The target is a SnoaL-like protein from Pedobacter, and the sequence used here may be just one domain of it. The binder, a helical miniprotein of 73 residues, lies across several of its β-strands and an adjoining loop.

Target sequence: MNLPDLISAFVKAENDYEIDAYVACFTPDAVVFDEGKNHQGRNQIKTWKEETNEKYHTVMEPIEYSGYDDMGKLSAMISGTFEGSPILFSFQFKFADGLIQSLKITN

Starting binder: SPSYRSPEQEEIVASLLEKMERKPDPEAERAYERFLRVDRELVEAGADPRTARAELNRAFLEFVRAVPAAQEQ

This is the structural model for those sequences.
């Protein structure tokens, strides 16, 4: 499966638990929407990722990616220590300046 | 519905089946048949939705892994 370089870096950072690399995939003012909550800016995104990594010990396996214009959608299987693992999630991206400006995570 | 498959899974399955038609693979075909069987058996058993979806997702992933990547040319 061919992933854009940015998305490949995003997946690798997630699976390597490299928080700084993960956050670097985002614009400084980016927003992550997950579980009905917004995480605005790199500092909040960093805190959110630290908490979810510690709580769930997730592993992401990309399944399918489609992109058009400044948007993209990644379907990935997420495994972790949560009940009901694994879950198929949709990652909907909006890009700006070669980075992630917005990410919406749904299942 | 008599299925635990999600709409997103159905879209991905359709794409994989198209690839399999172009490049038949017995391992991929067996994994697809298992995925359908697991779904059917979970529905028939009235399995708990969270547990059933997790089990189906594991069979789904095995199917995805069994389909060779399409060549871009």
């Amino acid at each position: 499966m061919n992933l854009p370089d940015l998305i490949s870096a995003f997946v690798k950072a997630e699976n390597d638990y490299e928080i700084d690399a993960y956050v670097a995939c985002f614009t400084p003012d980016a927003v992550v929407f997950d579980e009905g909550k917004n995480h605005q800016g790199r500092n909040q995104i960093k805190t959110w990722k630290e908490e979810t990594n510690e709580k769930y010990h997730t592993v992401m396996e990309p399944i399918e990616y489609s992109g058009y214009d400044d948007m993209g959608k990644l379907s990935a299987m997420i495994s972790g220590t949560f009940e009901g693992s694994p879950i198929l999630f949709s990652f909907q991206f909006k890009f700006a300046d070669g980075l992630i400006q917005s990410l919406k995570i749904t299942n | 519905s008599p299925s635990y498959r999600s709409p997103e899974q159905e879209e991905i399955v359709a794409s994989l089946l198209e690839k399999m038609e172009r490049k038949p693979d017995p391992e991929a075909e067996r994994a697809y048949e298992r995925f359908l069987r697991v779904d059917r058996e979970l529905v028939e058993a009235g399995a708990d939705p969270r547990t059933a979806r997790a089990e189906l997702n594991r069979a789904f992933l095995e199917f995805v892994r069994a389909v060779p990547a399409a060549q871009e040319q």

All structures here are computed, and so is every verdict on whether binding improves, weakens or holds; nothing is measured.

On the target, the strands present hydrophobic Ile63, Met77 and Leu88 alongside polar Glu61, Glu64, Lys73 and Ser75, while the loop runs from Glu83 to Pro86. The starting binder meets the strands with Glu8, Gln9 and Ile12 of helix 1. Its helix 3 follows the loop with Arg50, Ala54, Asn57 and Arg58, then crosses the strands with Phe60, Leu61, Val64 and Arg65. Every replacement below is in the binder.

## Variant 1: Ala54Met/Ala69Ile

Ala54Met/Ala69Ile ranks far lower than the starting design. Binder Ala54 rests against target Gly84, whereas Ala69 has no lasting contact. The variant cannot be placed reliably on the target, so there are no new contacts to read. Methionine may be too large to sit so close to the loop, although the two replacements are not separated.

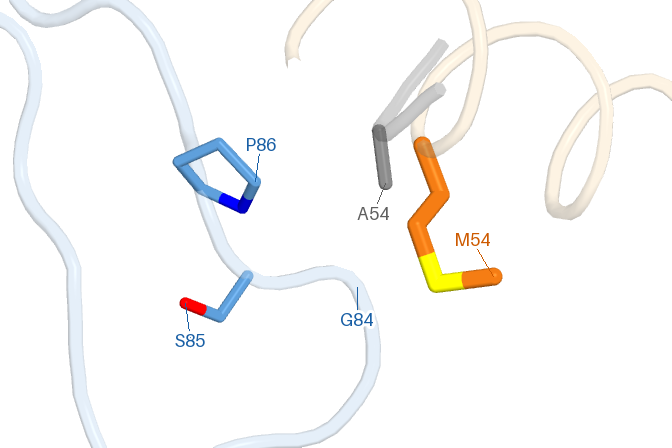
Ala54Met beside target Gly84, Ser85 and Pro86, with the old side chain in gray, the new one in orange and target residues in blue. The close-ups each come from a single predicted structure, whose polar contacts are dashed; some don't hold up in repeat predictions, and the text doesn't count them.

## Variant 2: Ser15Asn

Ser15Asn is predicted to bind better than the starting design and becomes the best design so far. The serine, on helix 1, only grazes target Glu64, while asparagine hydrogen-bonds to it. The longer side chain probably brings a donor within comfortable reach of the acid.

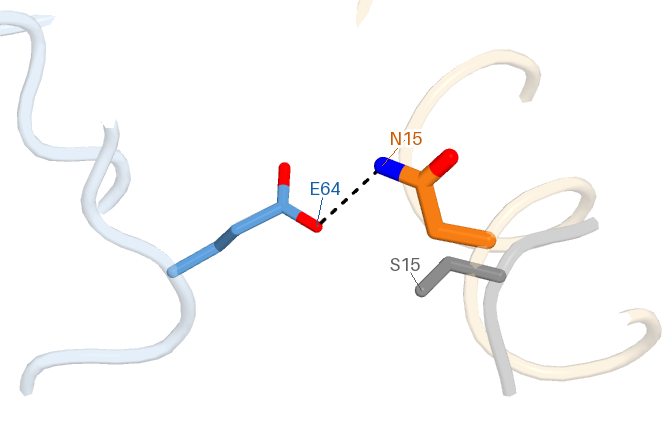
Ser15Asn next to target Glu64.

## Variant 3: Phe60Leu/Leu61Ile

Added to the Ser15Asn design, Phe60Leu/Leu61Ile underperforms in silico and is dropped. Binder Phe60 covers target Ile63, Met77 and Leu88, but leucine merely brushes the last two. Isoleucine at 61 still meets target Met77 and lets go of target Glu61. Elsewhere, binder Ile12 takes over from Gln9 against target Leu88, and binder Ala54 leaves target Gly84. Thinner coverage of the hydrophobic patch is the likely cost, and either replacement could contribute.

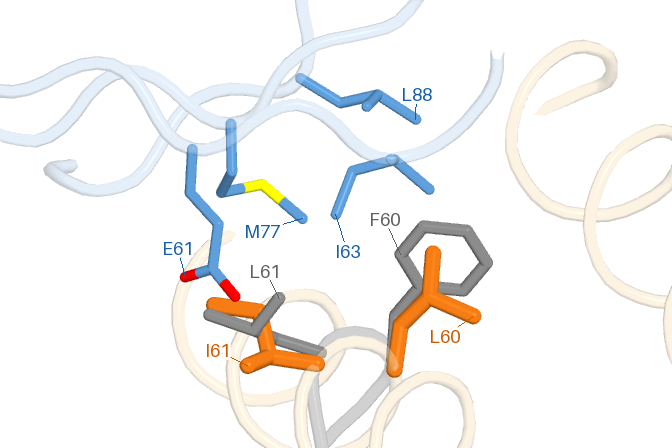
Phe60Leu/Leu61Ile over target Glu61, Ile63, Met77 and Leu88.

## Variant 4: Ser6Ile/Asn15Arg

The calculation disfavors Ser6Ile/Asn15Arg relative to the Ser15Asn design. Binder position 6, in a loop, hardly reaches target Leu88 as either residue. Arg15 lies against target Glu64 and forms a salt bridge in place of the hydrogen bond, and binder Gln71 gains a backbone hydrogen bond with target Met1. These contacts look helpful and do not explain the decline.

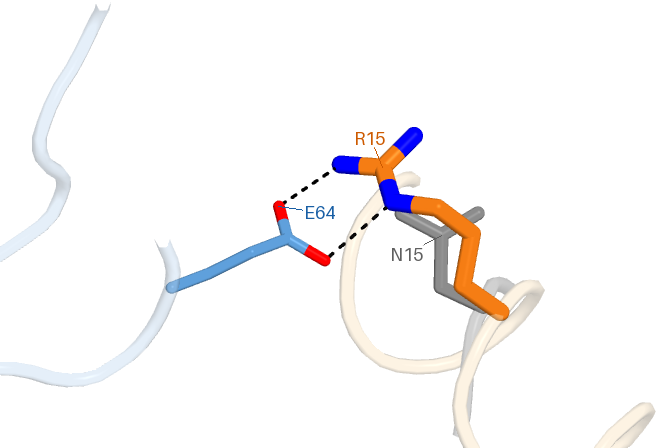
Asn15Arg facing target Glu64.

## Variant 5: Gln9Met/Asn15Arg

Gln9Met/Asn15Arg ranks higher than the Ser15Asn design, and both replacements are carried forward. Binder Arg15 again lies along target Glu64 and pairs with its charge, while Met9 has less contact with target Leu88 than the glutamine had. The salt bridge is the tempting explanation, but the same arginine appears in variant 4 with the opposite result. The accompanying replacement evidently matters, and neither change can take sole credit.

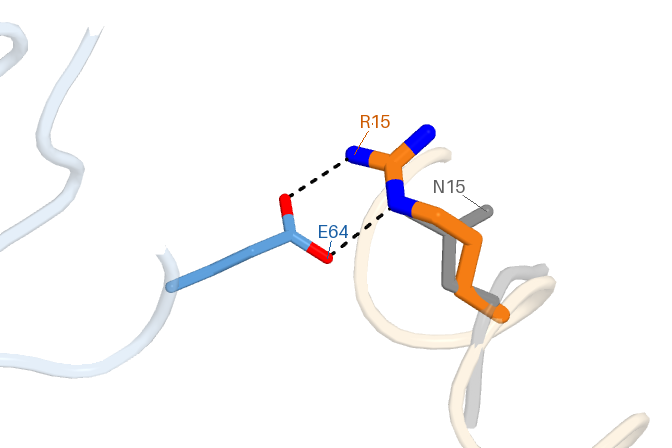
Asn15Arg alongside target Glu64.

## Variant 6: Glu8Lys

Glu8Lys is predicted to bind worse than the best design so far. Binder Glu8 hydrogen-bonds to target Ser75; lysine gives up that bond and places a positive charge near target Lys73. Repulsion with no compensating contact is a plausible cause, and the glutamate stays.

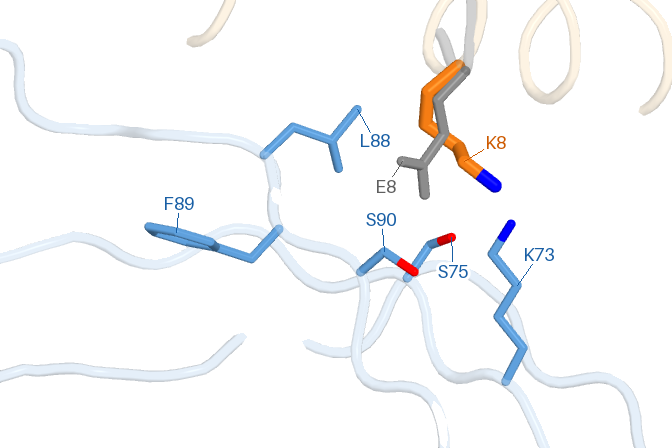
Glu8Lys among target Lys73, Ser75, Leu88, Phe89 and Ser90.

## Variant 7: Arg15Met/Gln73Glu

With Arg15Met/Gln73Glu, the design ranks lower, so neither replacement is kept. Methionine still leans on target Glu64 but has no charge to pair with it. Binder residue 73, at the C-terminus, has no consistent target contact before or after. That points to the lost salt bridge, though an effect of the added terminal acid cannot be excluded.

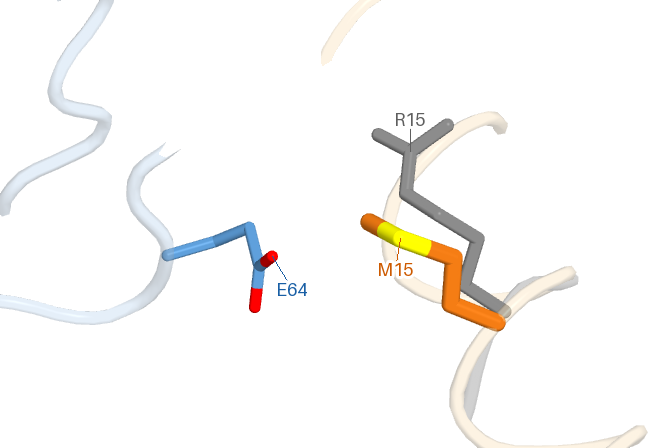
Arg15Met beside target Glu64.

## Variant 8: Leu61Asn

Leu61Asn is predicted to be severely damaging. In the best design so far, this helix 3 leucine sits against target Glu61, Ile63 and Met77. Asparagine trades all that packing for a hydrogen bond to target Glu61. A polar bond that must compete with water is apparently poor compensation for uncovering hydrophobic surface.

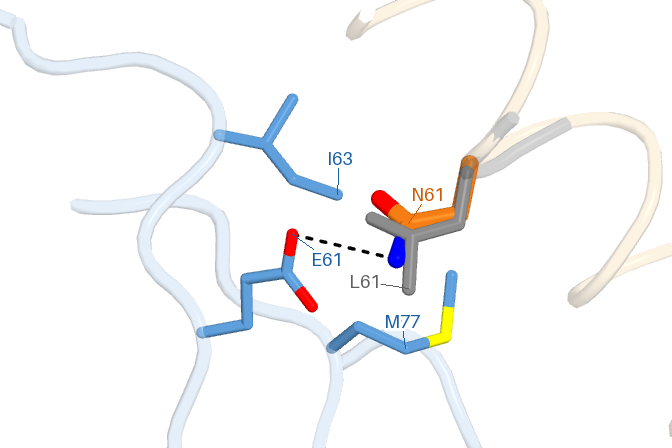
Leu61Asn with target Glu61, Ile63 and Met77.

## Variant 9: Ala70Gln

Ala70Gln ranks about level with the best design so far and is not adopted. Neither side chain makes a persistent contact with the target from this spot late in helix 3, which fits a position with little part in the interface.

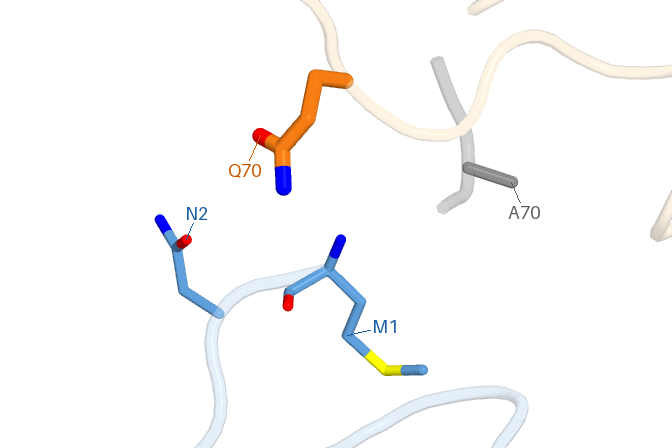
Ala70Gln, with the old binder superposed on the new pose and target Met1 and Asn2 drawn.

## Variant 10: Pro68Arg

Pro68Arg outperforms the best design so far in silico, and joins Met9 and Arg15 in the design carried forward. The proline has no stable contact, whereas arginine forms a salt bridge with target Glu61 and a hydrogen bond to the backbone of target Pro62. Its long side chain and guanidinium group suit a surface offering both an acid and a backbone carbonyl. Removing a proline may also steady helix 3.

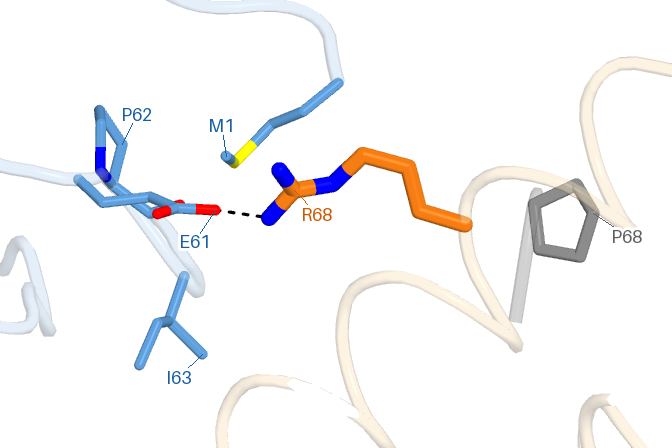
Pro68Arg near target Met1, Glu61, Pro62 and Ile63.

## Variant 11: Asn57Ser

Against the design now carrying Arg68, Asn57Ser is disfavored by the calculation. Both residues touch target Met77 and Pro86 and hydrogen-bond to the Pro86 backbone, and binder Glu8 even gains contact with target Leu88. The contacts therefore offer no clear reason, though the smaller serine may fill the space less well. Asparagine is retained.

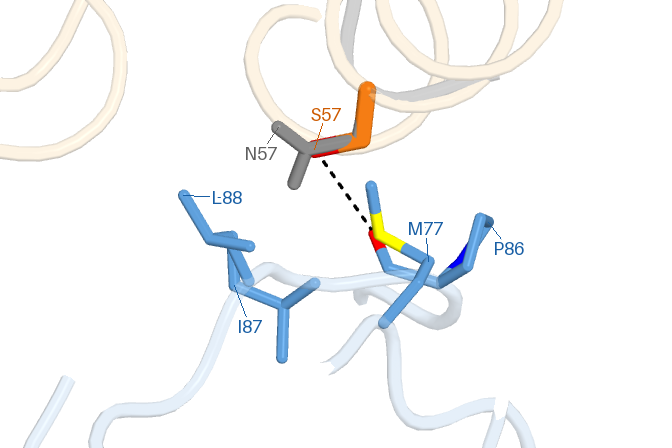
Asn57Ser amid target Met77, Pro86, Ile87 and Leu88.

## Variant 12: Glu8Trp/Ala54Phe

Glu8Trp/Ala54Phe ranks far below the best design so far. There, binder Glu8 has a salt bridge to target Lys73 as well as its bond to Ser75. Tryptophan loses the bridge, keeps the bond and spreads over target Lys73, Ser75, Leu88, Phe89 and Ser90. Phenylalanine at 54 meets target Ser85 and Pro86 instead of Gly84, while binder Asn57 loses its packing against Pro86 and binder Arg58 its bond to the Ser85 backbone. The ring may be prying helix 3 away from the loop, but the tryptophan's share is unknown.

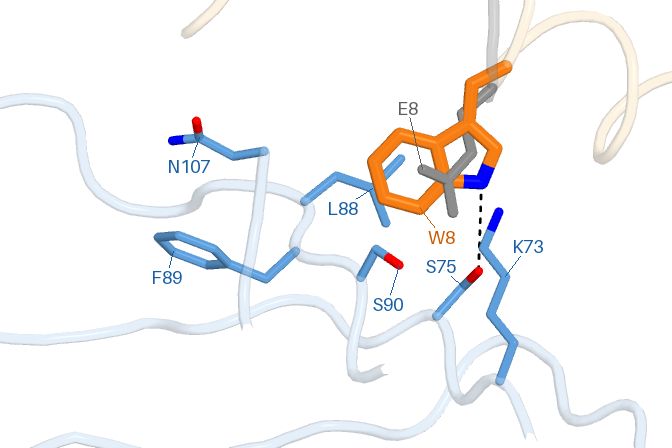
Glu8Trp over target Lys73, Ser75, Leu88, Phe89, Ser90 and Asn107.

## Variant 13: Glu8Val

Glu8Val is predicted to be tolerated, with no clear gain, so the best design so far stands. Valine gives up the polar bonds to target Lys73 and Ser75 and only skims those residues, Leu88 and Ser90. The glutamate's bonds seem to add little overall, perhaps because making them means shedding water.

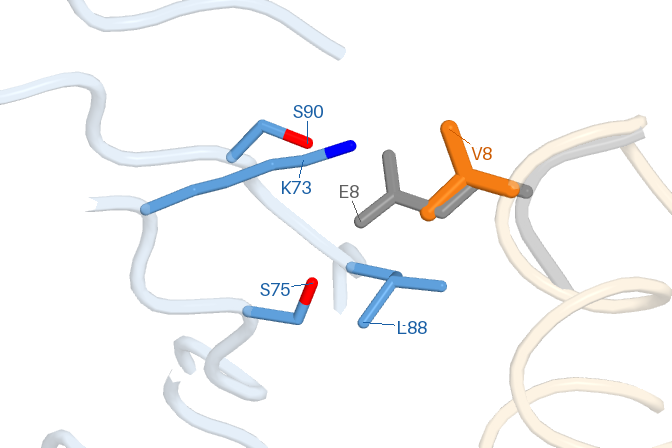
Glu8Val opposite target Lys73, Ser75, Leu88 and Ser90.

## Variant 14: Ile12Val

Ile12Val is predicted to bind far worse. The isoleucine seats helix 1 on target Ile63, while valine makes only glancing contact with target Ile63, Glu64 and Ser75. A new salt bridge from binder Glu11 to target Lys73 does not rescue it. So large a penalty for one carbon suggests that the fit depends on isoleucine's full reach.

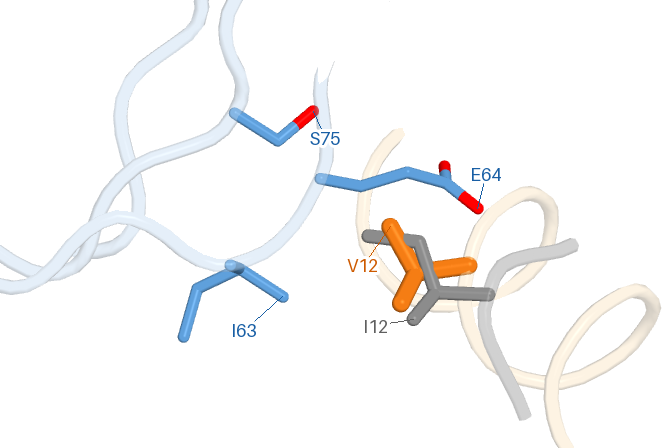
Ile12Val beside target Ile63, Glu64 and Ser75.

## Variant 15: Ala54Leu

Ala54Leu underperforms by a wide margin in silico. Leucine contacts target Ser85 instead of Gly84, and losses spread along helix 3: Arg50 leaves target Gly84, Arg58 loses its bond to the target Ser85 backbone, and Phe60 comes off target Ile63. This time position 54 changes alone. The result supports the idea that only a small side chain lets the helix lie close to the loop, and it fits the variants carrying methionine or phenylalanine here.

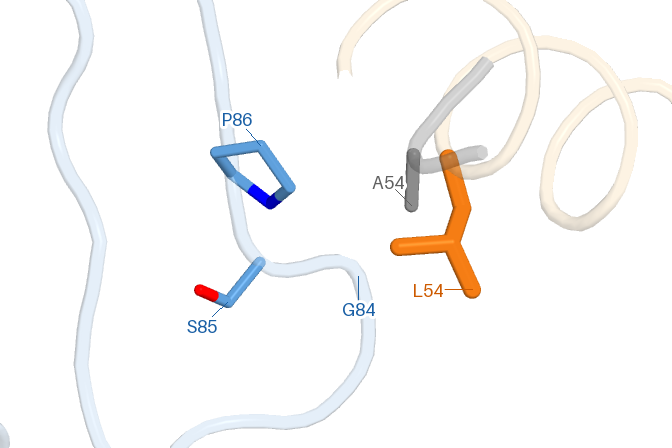
Ala54Leu at target Gly84, Ser85 and Pro86.

## Variant 16: Glu8Asn/Asn57Ser

Glu8Asn/Asn57Ser ranks lower than the best design so far. Binder Asn8 exchanges the salt bridge to target Lys73 for a hydrogen bond, still bonds to Ser75 and rests on Leu88. Ser57 preserves the contacts with target Met77 and Pro86. Binder Glu11 also pairs with target Lys73, and binder Arg53 reaches target Ile87. Little here accounts for the decline, but it agrees with Asn57Ser alone.

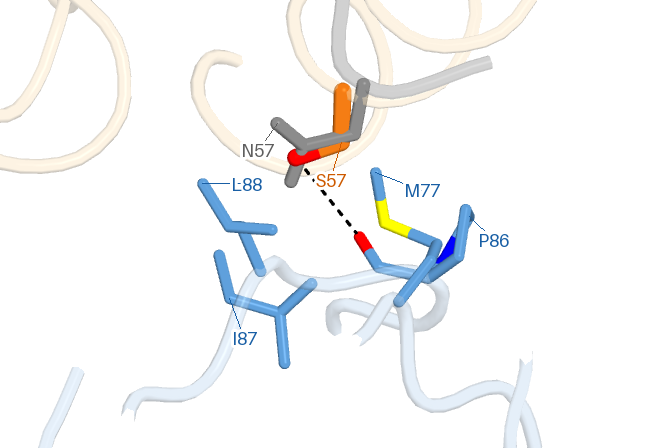
Asn57Ser with target Met77, Pro86, Ile87 and Leu88.

## Variant 17: Arg15Tyr/Val64Met

The calculation strongly disfavors Arg15Tyr/Val64Met. Tyrosine forfeits the salt bridge to target Glu64 and finds no stable partner. Methionine keeps the valine's contact with target Ile63 and extends to target Glu61, but binder Asn57, Phe60 and Leu61 lose packing against target Pro86, Leu88 and Glu61, respectively. The longer residue may displace helix 3, compounding the loss on helix 1, although Val64Met is not tested alone.

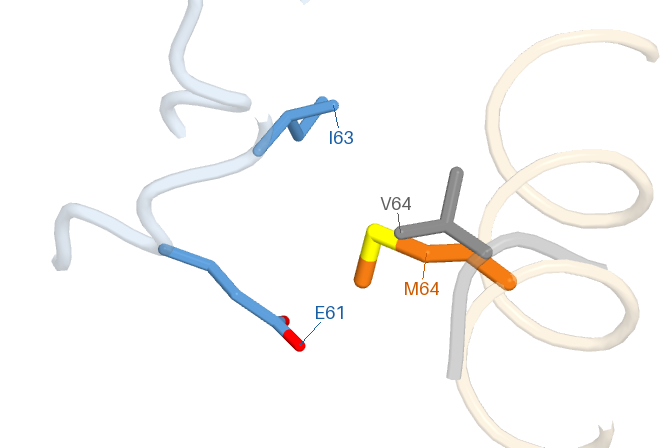
Val64Met next to target Glu61 and Ile63.

## Variant 18: Glu8Arg

Glu8Arg leaves predicted binding about the same and is not carried forward. Arginine puts a positive charge near target Lys73, yet it also lies against that residue and keeps the hydrogen bond to target Ser75. Binder Asn57 loses its packing with target Pro86. The arginine's contacts may offset the repulsion in a way that lysine, tried in an earlier background, could not.

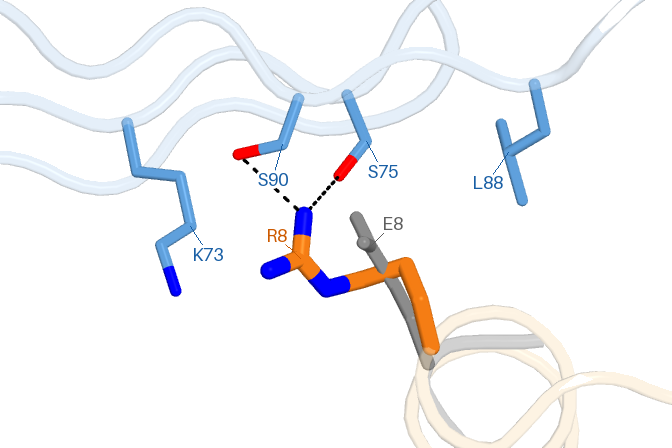
Glu8Arg among target Lys73, Ser75, Leu88 and Ser90.

## Variant 19: Arg15Tyr

On its own, Arg15Tyr is predicted to bind worse. Tyrosine here rests against target Glu64 without a salt bridge, much as methionine does, suggesting that packing cannot stand in for the charge. The drop is smaller than in variant 17, which implies that Val64Met adds damage there.

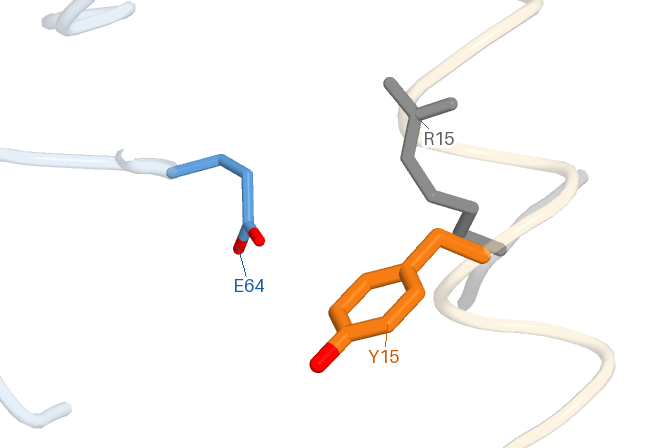
Arg15Tyr facing target Glu64.

## The final design

The best design overall is variant 10, which carries Gln9Met/Ser15Arg/Pro68Arg relative to the start. It ranks far higher than the starting design, and its interface is predicted with confidence.

Final binder: SPSYRSPEMEEIVARLLEKMERKPDPEAERAYERFLRVDRELVEAGADPRTARAELNRAFLEFVRAVRAAQEQ

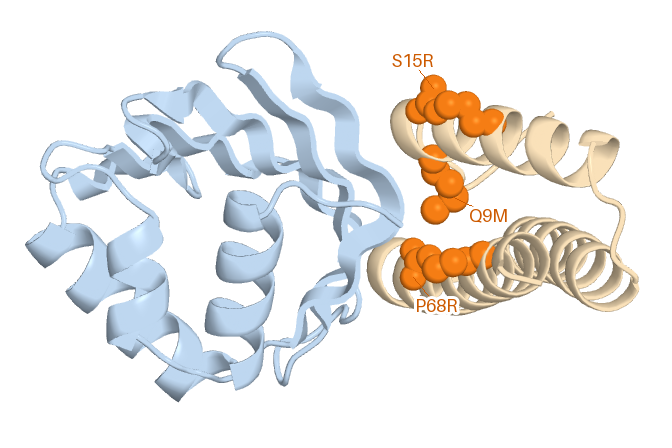
The final complex, with the target in pale blue, the binder in pale orange and the side chains of Gln9Met/Ser15Arg/Pro68Arg as orange spheres.

## What this target wants from a binder

The predictions favor a closely fitted hydrophobic center, with binder Ile12, Phe60, Leu61 and Val64 covering target Ile63, Met77 and Leu88. Shortening Ile12 or making Leu61 polar is very costly, and the variants containing Phe60Leu/Leu61Ile or Val64Met suggest that shape matters as well as hydrophobicity. Along the target loop, they favor a small alanine at binder position 54, opposite target Gly84, and asparagine over serine at 57. Binder Arg50 and Arg58 also hold this loop in the models, though neither is varied.

Around that center, the calculation prefers long, positive side chains facing the target's acids: Arg15 at target Glu64, and Arg68 joining Arg65 at target Glu61. Binder position 8 is more forgiving, accepting valine or arginine though not lysine, and position 70 tolerates glutamine. Met9 is retained without a clear role of its own. The changes to avoid are bulk at position 54, methionine or tyrosine in place of Arg15, and giving up central packing for a polar contact.